An antibody approaching this site on a DUF4440 domain-containing protein from Cyclobacteriaceae faced a mixed surface, with greasy side chains lying among glutamates, serines and a histidine. Covering the first kind sheds water favorably, while burying the second costs energy unless they find polar partners. Every structure and binding effect here was computed, and however plausible, none was measured.

Target: MKIFISLLFFFFTASQAYSQSVLPANDVKKAVNKLFEVMESGDRETLSRLLSEDLSYGHSSGLIQSKEAFVDEIIKREPIHLKNIKGREQTVSIVANTAIVRHIFVADGVMPNGEIVPVRIGNCMVWINKEGAWQLLVRQAFKLN

Starting antibody Fv: VH: QVQLVQSGAEVKKPGSSVKVSCKASGGSISYFIISWVRQAPGQGLEWMGWIIPILRKTNYAQKFQGRVIITADESSNTAYMELNSLKSEDTAVYYCAKDWFNSIYLDADYYYFALAIWGQGTMVTVSS VL: DIVLTQTPLSLPVSLGDQASISCRSSQSLLNSNGNTYLHWYLQKPGQSPKLLIYKASKRASGVPDRFSGSGSGTDFTLKISRVEAEDLGVYFCSQATENPRITFGAGTKLELK

Here is the predicted structure of the unmutated complex.
């Protein structure tokens, strides 16, 4: 009556490992989609909750914005307003409490004169999980060939 | 509406320097691309360089490399062009001008460098 | 640097005439991103230059529809369908292609016969 306890522990450990790797990736994807939604809508409160206080928001031009500067730009829609934001060919990679998101950032850029300019740029994001909530820490755009 | 107002006319001796100011209103100079263009009497337009203030980036025409310094003071919303080692052939009207398209924030591969807003010009006369 | 050659250097007209001004580039102005950075300016006597046409064919704000730009690659044209007195002055083309150093054409003086 001493031989059947070891097989039960093996099933529990495998189940936990699988569950941990899949669910966080879906939560990160939802956070990215929410960020794109609020970047277009200009909801300050929701936007601020998605961003780390230590945000580094880099553009392909070399401009780097802090959280305050980025939020201000999005809310004021100056110098440009983005519409129809999508992340094409997206990948998500999670390491501990950190997520790396890569995609082709696509949007319509609405200029102050009303001209619409297509945006298509490479994008790398670093998200951190803080107390169960994913926040954007780094975004860096880069030119595609 | 964006406006650019330049400093007044100057008379300079050969070998000296001039610093022309260009004050912006109706927007922050930090987000502008400001070019400097000169025009000698009866002559065409000659681009000298540009500045992108928020990036601290400049680009100078080869002819002026080493003699021209373009700067910006974001707190006063003013761009400057300094031309050193003045010669009589530097006698010209000096203009500042703003690009109408501000692609720095767009994350796009588009650059226009179409000079949509011009200052009134600053006459600089170099004579002995 | 890219050289822009304007022809003619002087264009005598009567009011109501159609006018055509050429700008030829020493190399293609088609940027690697698909844009053509060729612009046209008018400088009236005693005034600063004023942007008329950007990206070869697009009219700047407030520019009358009698002005049109065309061309691609190395050859560009500015047309005025019916010259008015306020159109007199010097027309410049400019470019800002790769490594964006701006250059201007020498100018075309539109003047009364």
């Amino acid at each position: 009556m001493k031989i059947f306890i070891s097989l039960l522990f093996f099933f529990f450990t495998a189940s936990q490992a699988y569950s941990q790797s899949v669910l966080p990736a879906n939560d990160v994807k939802k956070a990215v989609n929410k960020l794109f939604e609020v970047m277009e809508s200009g909801d300050r409160e929701t936007l601020s909750r998605l961003l780390s206080e230590d945000l580094s928001y880099g553009h392909s031009s070399g401009l780097i914005q802090s959280k305050e500067a980025f939020v201000d730009e999005i809310i004021k829609r100056e110098p440009i307003h983005l519409k129809n934001i999508k992340g094409r060919e997206q990948t998500v990679s999670i390491v501990a409490n950190t997520a790396i998101v890569r995609h082709i950032f696509v949007a319509d850029g609405v200029m102050p004169n009303g001209e619409i300019v297509p945006v298509r740029i490479g994008n790398c994001m670093v998200w951190i999980n803080k107390e169960g909530a994913w926040q954007l820490l780094v975004r860096q755009a880069f030119k595609l060939n | 509406q964006v406006q650019l107002v330049q400093s007044g006319a100057e008379v300079k001796k050969p070998g000296s320097s001039v610093k022309v100011s260009c004050k912006a209103s109706g927007g922050s100079i930090s987000y502008f691309i400001i070019s400097w263009v000169r025009q000698a009497p009866g002559q065409g337009l000659e681009w000298m360089g540009w500045i992108i203030p928020i990036l601290r980036k400049t680009n100078y025409a080869q002819k002026f490399q080493g003699r021209v310094i373009i700067t910006a003071d974001e707190s006063s919303n003013t761009a400057y062009m300094e031309l050193n080692s003045l010669k009589s052939e530097d006698t010209a009207v000096y203009y500042c001008a703003k690009d109408w398209f501000n692609s720095i924030y767009l994350d796009a591969d588009y650059y226009y460098f179409a000079l949509a807003i011009w200052g009134q010009g600053t006459m600089v006369t170099v004579s002995s | 640097d890219i050289v822009l050659t304007q022809t003619p250097l002087s264009l005598p007209v009567s009011l109501g005439d159609q006018a055509s001004i050429s700008c030829r580039s020493s190399q293609s102005l088609l940027n690697s991103n698909g844009n053509t950075y060729l612009h046209w300016y008018l400088q009236k006597p005693g005034q600063s230059p004023k942007l008329l046409i950007y990206k070869a064919s697009k009219r700047a704000s407030g520019v009358p529809d009698r002005f049109s730009g065309s061309g691609s690659g190395t050859d560009f044209t500015l047309k005025i369908s019916r010259v008015e007195a306020e159109d007199l002055g010097v027309y410049f083309c400019s470019q800002a292609t790769e490594n964006p150093r701006i250059t201007f054409g020498a100018g075309t003086k539109l003047e009364l016969k």

Residues are numbered sequentially along each chain, not by an antibody scheme. The antibody's are marked heavy or light.

The first mutant had phenylalanine in place of heavy Leu106, which lay against target Ile80 from CDR-H3, and histidine in place of light Tyr54, a framework residue grazing target Asn113 and Glu115. Predicted binding suffered. No reliable pose emerged, and neither mutation could be blamed separately.

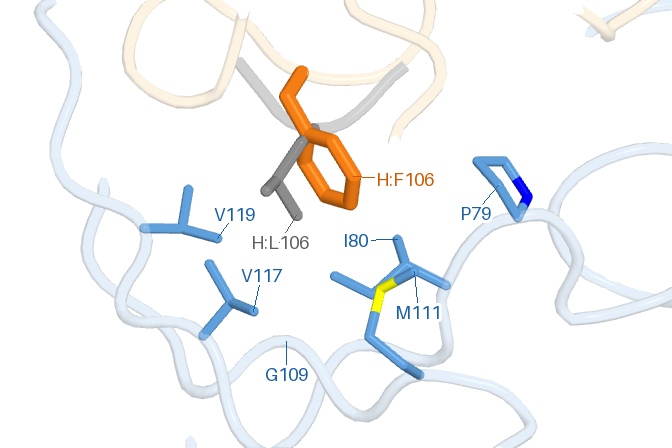
Phenylalanine in place of heavy Leu106 near target Ile80, Met111 and Val119, with the old side chain gray, the new one orange and target residues blue. Here and below, any dashes link polar atoms that lie close in one sampled model; the discussion ignores those that don't recur across predictions.

Threonine was tried in place of heavy Tyr110, a CDR-H3 residue resting on target Val117. This form was predicted to perform on a par with the working design and was not kept. Threonine still touched Val117, perhaps through its methyl group, while heavy Tyr105 traded target Leu63 for Ile80.

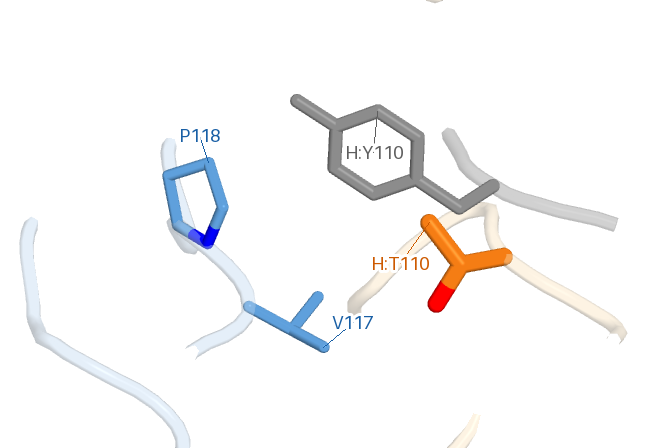
Threonine in place of heavy Tyr110, beside target Val117 and Pro118.

Leucine in place of heavy Ile104 came with serine in place of heavy Asp107, both in CDR-H3. The isoleucine had touched target Ser61 and Leu63, with a backbone hydrogen bond to Ser61. The aspartate had hydrogen-bonded to target His59 and Ser60 and formed a salt bridge with Arg139. The mutant was expected to bind less tightly, and its placement was uncertain. Losing the carboxylate was a plausible cause, though the leucine may have contributed.

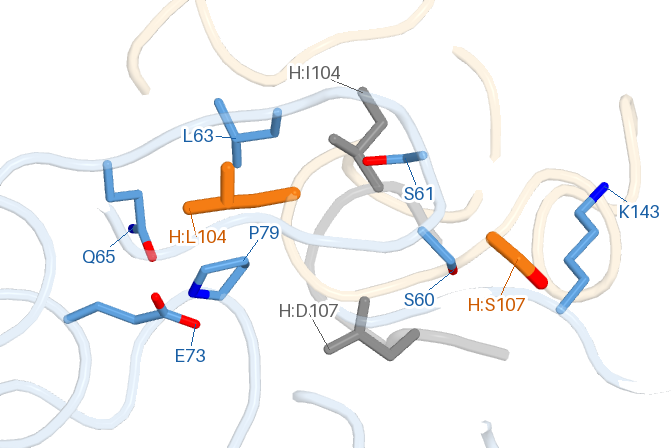
Leucine in place of heavy Ile104 and serine in place of heavy Asp107, laid onto the earlier pose near target Ser60, Ser61 and Leu63.

Another CDR-H3 mutant put isoleucine in place of heavy Trp100, which leaned on target Asn113, and glycine in place of heavy Ser103, which had no lasting contact. Computed affinity improved, and this became the working design. The new residues only brushed target Asn113 and Pro79, respectively, but the antibody shifted. Heavy Tyr31 in CDR-H1 gained a hydrogen bond to target Glu73 and contact with Glu78 and Pro79, while heavy Ile104 lost its bond to Ser61. Less bulk or a more flexible backbone may have let the loop reseat.

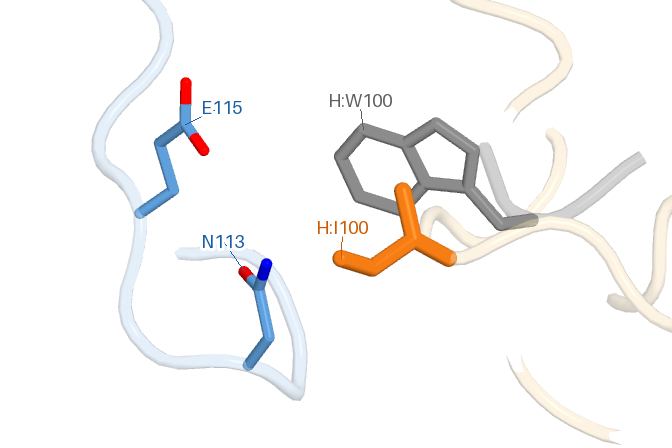
Isoleucine in place of heavy Trp100, near target Asn113 and Glu115.

Proline then went in place of heavy Asp109, a CDR-H3 residue with no stable hold on the target. The model indicated a greatly weakened interface, with no dependable pose. Proline restricts the backbone and lacks an amide hydrogen, so it may have distorted the loop.

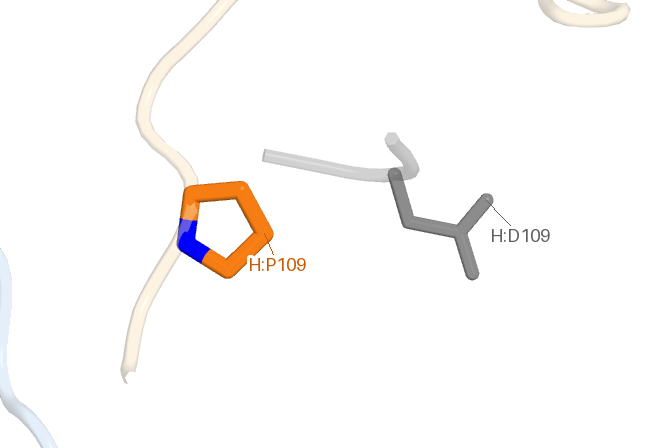
Proline in place of heavy Asp109, laid onto the earlier pose, with no target residue close enough to draw.

Proline in place of heavy Asp109 was also paired with tyrosine in place of heavy Phe101, whose ring in CDR-H3 covered target Met111, Asn113 and Glu115. Predicted binding suffered badly, again without a settled pose. Since proline alone had done likewise, this said little about the tyrosine.

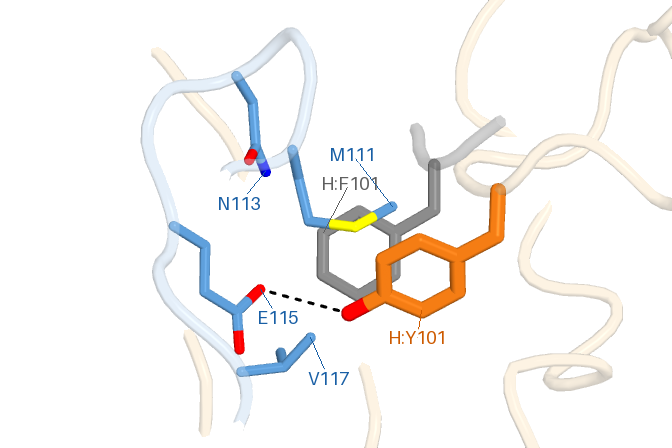
Tyrosine in place of heavy Phe101, near target Met111, Asn113, Glu115 and Val117.

The next mutant had aspartate in place of heavy Ile54, which met target Pro79 from CDR-H2, and leucine in place of heavy Tyr105. That CDR-H3 tyrosine lay against target His59, Leu63 and Pro79 and hydrogen-bonded to Gln65, Glu73 and, through its backbone, Ser60. In the prediction, this form performed far worse than the working design and could not be placed reliably. Leucine has no hydroxyl to offer, and aspartate brought charge to a nonpolar contact, so either could have been responsible.

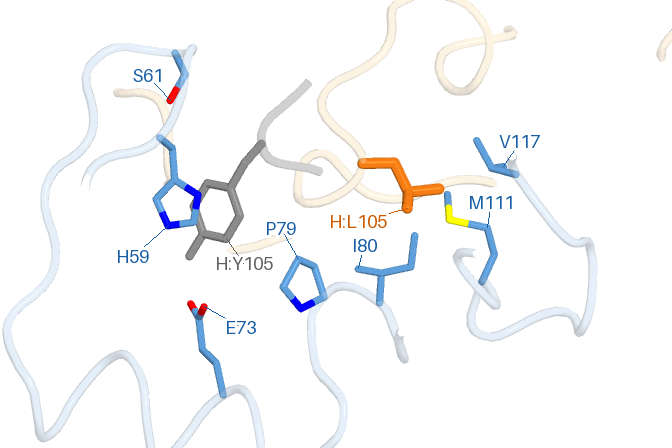
Leucine in place of heavy Tyr105, laid onto the earlier pose near target His59, Glu73 and Pro79.

Histidine went in place of light Asn31, a CDR-L1 residue without regular target contact. The antibody was then expected to bind less tightly. Histidine made no lasting contact either, yet the pose moved: heavy Tyr105 gained target Ile80, Leu82 and Val119, while heavy Tyr31 lost its bond to Glu73 and heavy Ile54 left Pro79. The contacts did not reveal what caused the move.

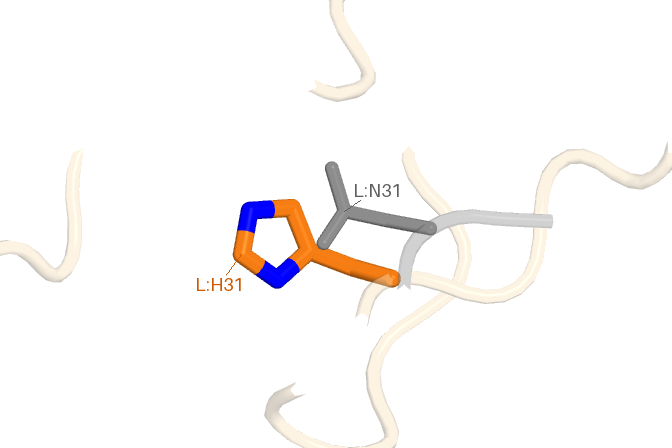
Histidine in place of light Asn31, with no target residue close enough to draw.

Aspartate was tested in place of heavy Ala116, a CDR-H3 residue that likewise had no consistent target contact. Computed affinity declined. The aspartate stayed off the target, but the antibody shifted, parting heavy Ile54, Asn102 and Ile104 from target Pro79, Pro112 and Ile80, respectively. A charge near the loop's base may have disturbed its shape.

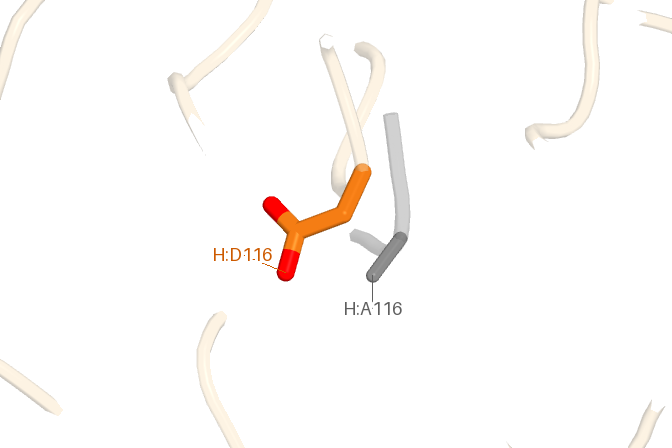
Aspartate in place of heavy Ala116, with no target residue close enough to draw.

Valine was put in place of heavy Tyr112 in CDR-H3, which by then only skimmed target Glu115. The modelled interface strengthened, and the mutation was carried forward. Valine had no persistent contact, but heavy Ile100 and Asn102 settled against target Asn113 and Pro79, and light Tyr54 hydrogen-bonded to Asn113, although light Lys58 lost a salt bridge to Glu115. Removing the ring possibly let neighbors approach more closely.

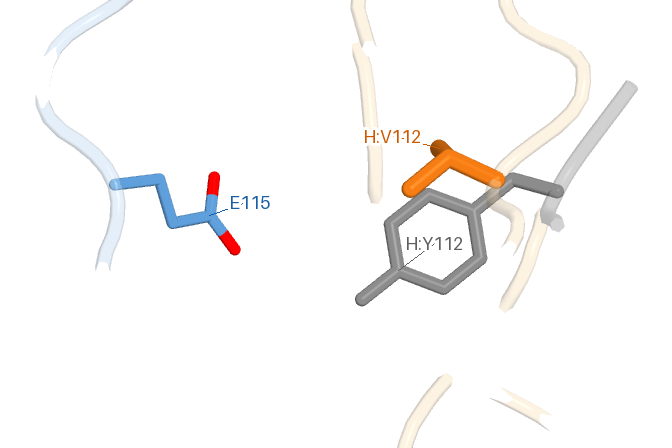
Valine in place of heavy Tyr112, near target Glu115.

Threonine in place of heavy Ser28, a CDR-H1 residue lacking firm contact, accompanied phenylalanine in place of heavy Tyr110, which touched target Val117 and hydrogen-bonded to the Pro118 backbone. Predicted binding improved, and both joined the working design. Threonine grazed target Glu78, phenylalanine lay across Val117 and Pro118, and light Tyr54 came to rest on Glu115. Nonpolar contact may have compensated for the lost hydrogen bond, though the two mutations were not tested apart.

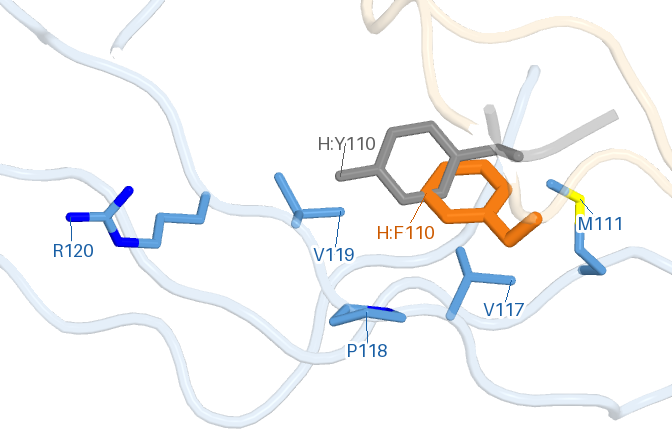
Phenylalanine in place of heavy Tyr110, beside target Val117 and Pro118.

Methionine in place of heavy Phe101, now touching target Met111, Glu115 and Val117, was combined with proline in place of heavy Leu106, now against target Val119 and Ile121. This form was predicted to perform far below the working design. Methionine kept only Met111, proline held no contact, and in the shifted pose heavy Tyr105 lost its backbone bond to target Ser60. Lost hydrophobic coverage and a constrained backbone could both have mattered.

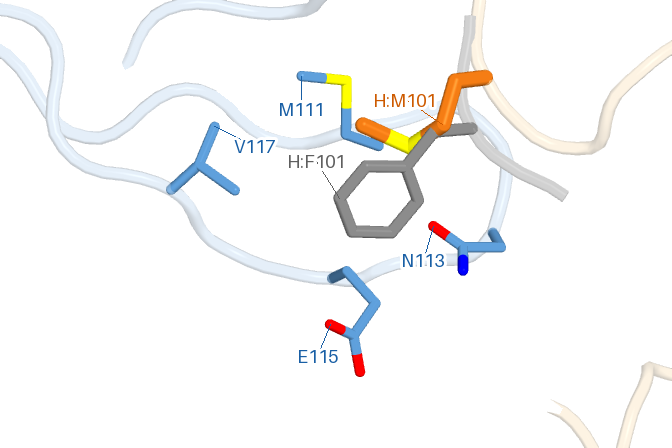
Methionine in place of heavy Phe101, near target Met111, Glu115 and Val117.

Valine in place of heavy Phe101 altered the same contact with target Met111, Glu115 and Val117 on its own. The mutant was expected to bind much less tightly and yielded no trustworthy pose. Short, branched valine probably could not span the surface that the ring had covered.

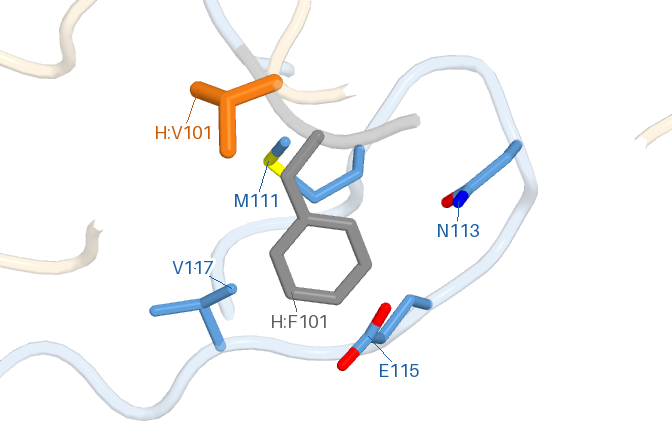
Valine in place of heavy Phe101, near target Met111, Glu115 and Val117.

Asparagine went in place of heavy Gly103, which lightly touched target Pro79. Computed affinity fell steeply. Asparagine found no stable partner, and the antibody moved: heavy Asp107 regained target His59, but heavy Tyr31 left Glu73 and heavy Ile54 slid from Pro79 to Leu63. This partial return to the starting contacts suggested that the newer pose depended on glycine's small size or flexibility.

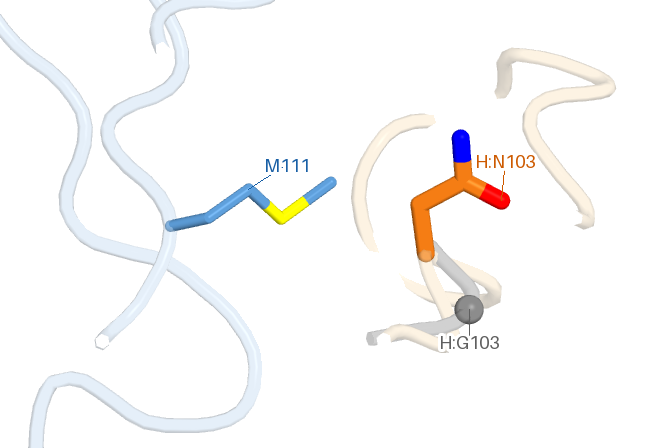
Asparagine in place of heavy Gly103, near target Met111.

Aspartate was tried in place of heavy Phe110, which covered target Val117 and Pro118. The model indicated a much weaker interface. Aspartate held neither contact, and light Tyr54 lost its packing on target Glu115, though light Lys58 recovered its salt bridge there. As threonine had been tolerated earlier, charge beside a nonpolar patch was a likelier cause than loss of the ring alone.

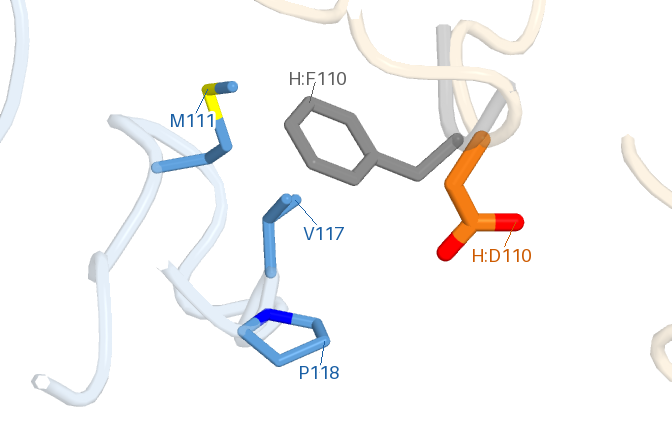
Aspartate in place of heavy Phe110, near target Val117 and Pro118.

The best design overall carried heavy Thr28, Ile100, Gly103, Phe110 and Val112. It was predicted to bind far better than the starting antibody, with a confidently modelled interface.

Final design: VH: QVQLVQSGAEVKKPGSSVKVSCKASGGTISYFIISWVRQAPGQGLEWMGWIIPILRKTNYAQKFQGRVIITADESSNTAYMELNSLKSEDTAVYYCAKDIFNGIYLDADFYVFALAIWGQGTMVTVSS VL: DIVLTQTPLSLPVSLGDQASISCRSSQSLLNSNGNTYLHWYLQKPGQSPKLLIYKASKRASGVPDRFSGSGSGTDFTLKISRVEAEDLGVYFCSQATENPRITFGAGTKLELK

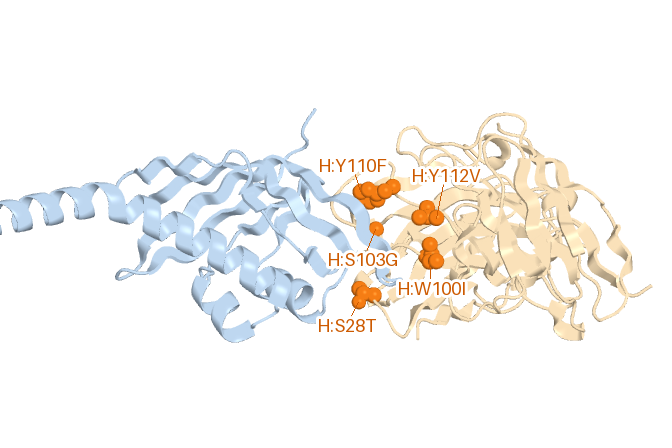
The final complex, with the target pale blue, the antibody pale orange and side chains differing from the start as orange spheres.

The predictions favored hydrophobic CDR-H3 side chains along the target's strands: phenylalanine at heavy 101 over Met111 and Val117, leucine at heavy 106 against Val119 and Ile121, and an uncharged residue at heavy 110, phenylalanine in the best design, on Val117 and Pro118. Heavy Ile54 and Ile104 covered target Pro79. Polar target residues were met by heavy Tyr31 and Tyr105 at Glu73, by light Tyr54 at Asn113 and Glu115, and by light Lys55 in a salt bridge with Glu115, though none of these was tested alone.

The predictions also favored glycine at heavy 103 and valine over tyrosine at heavy 112. They argued against valine at heavy 101, proline at heavy 109, aspartate at heavy 110 or 116, and histidine at light 31. Even residues that never held the target appeared to matter, probably by setting how the loops met it.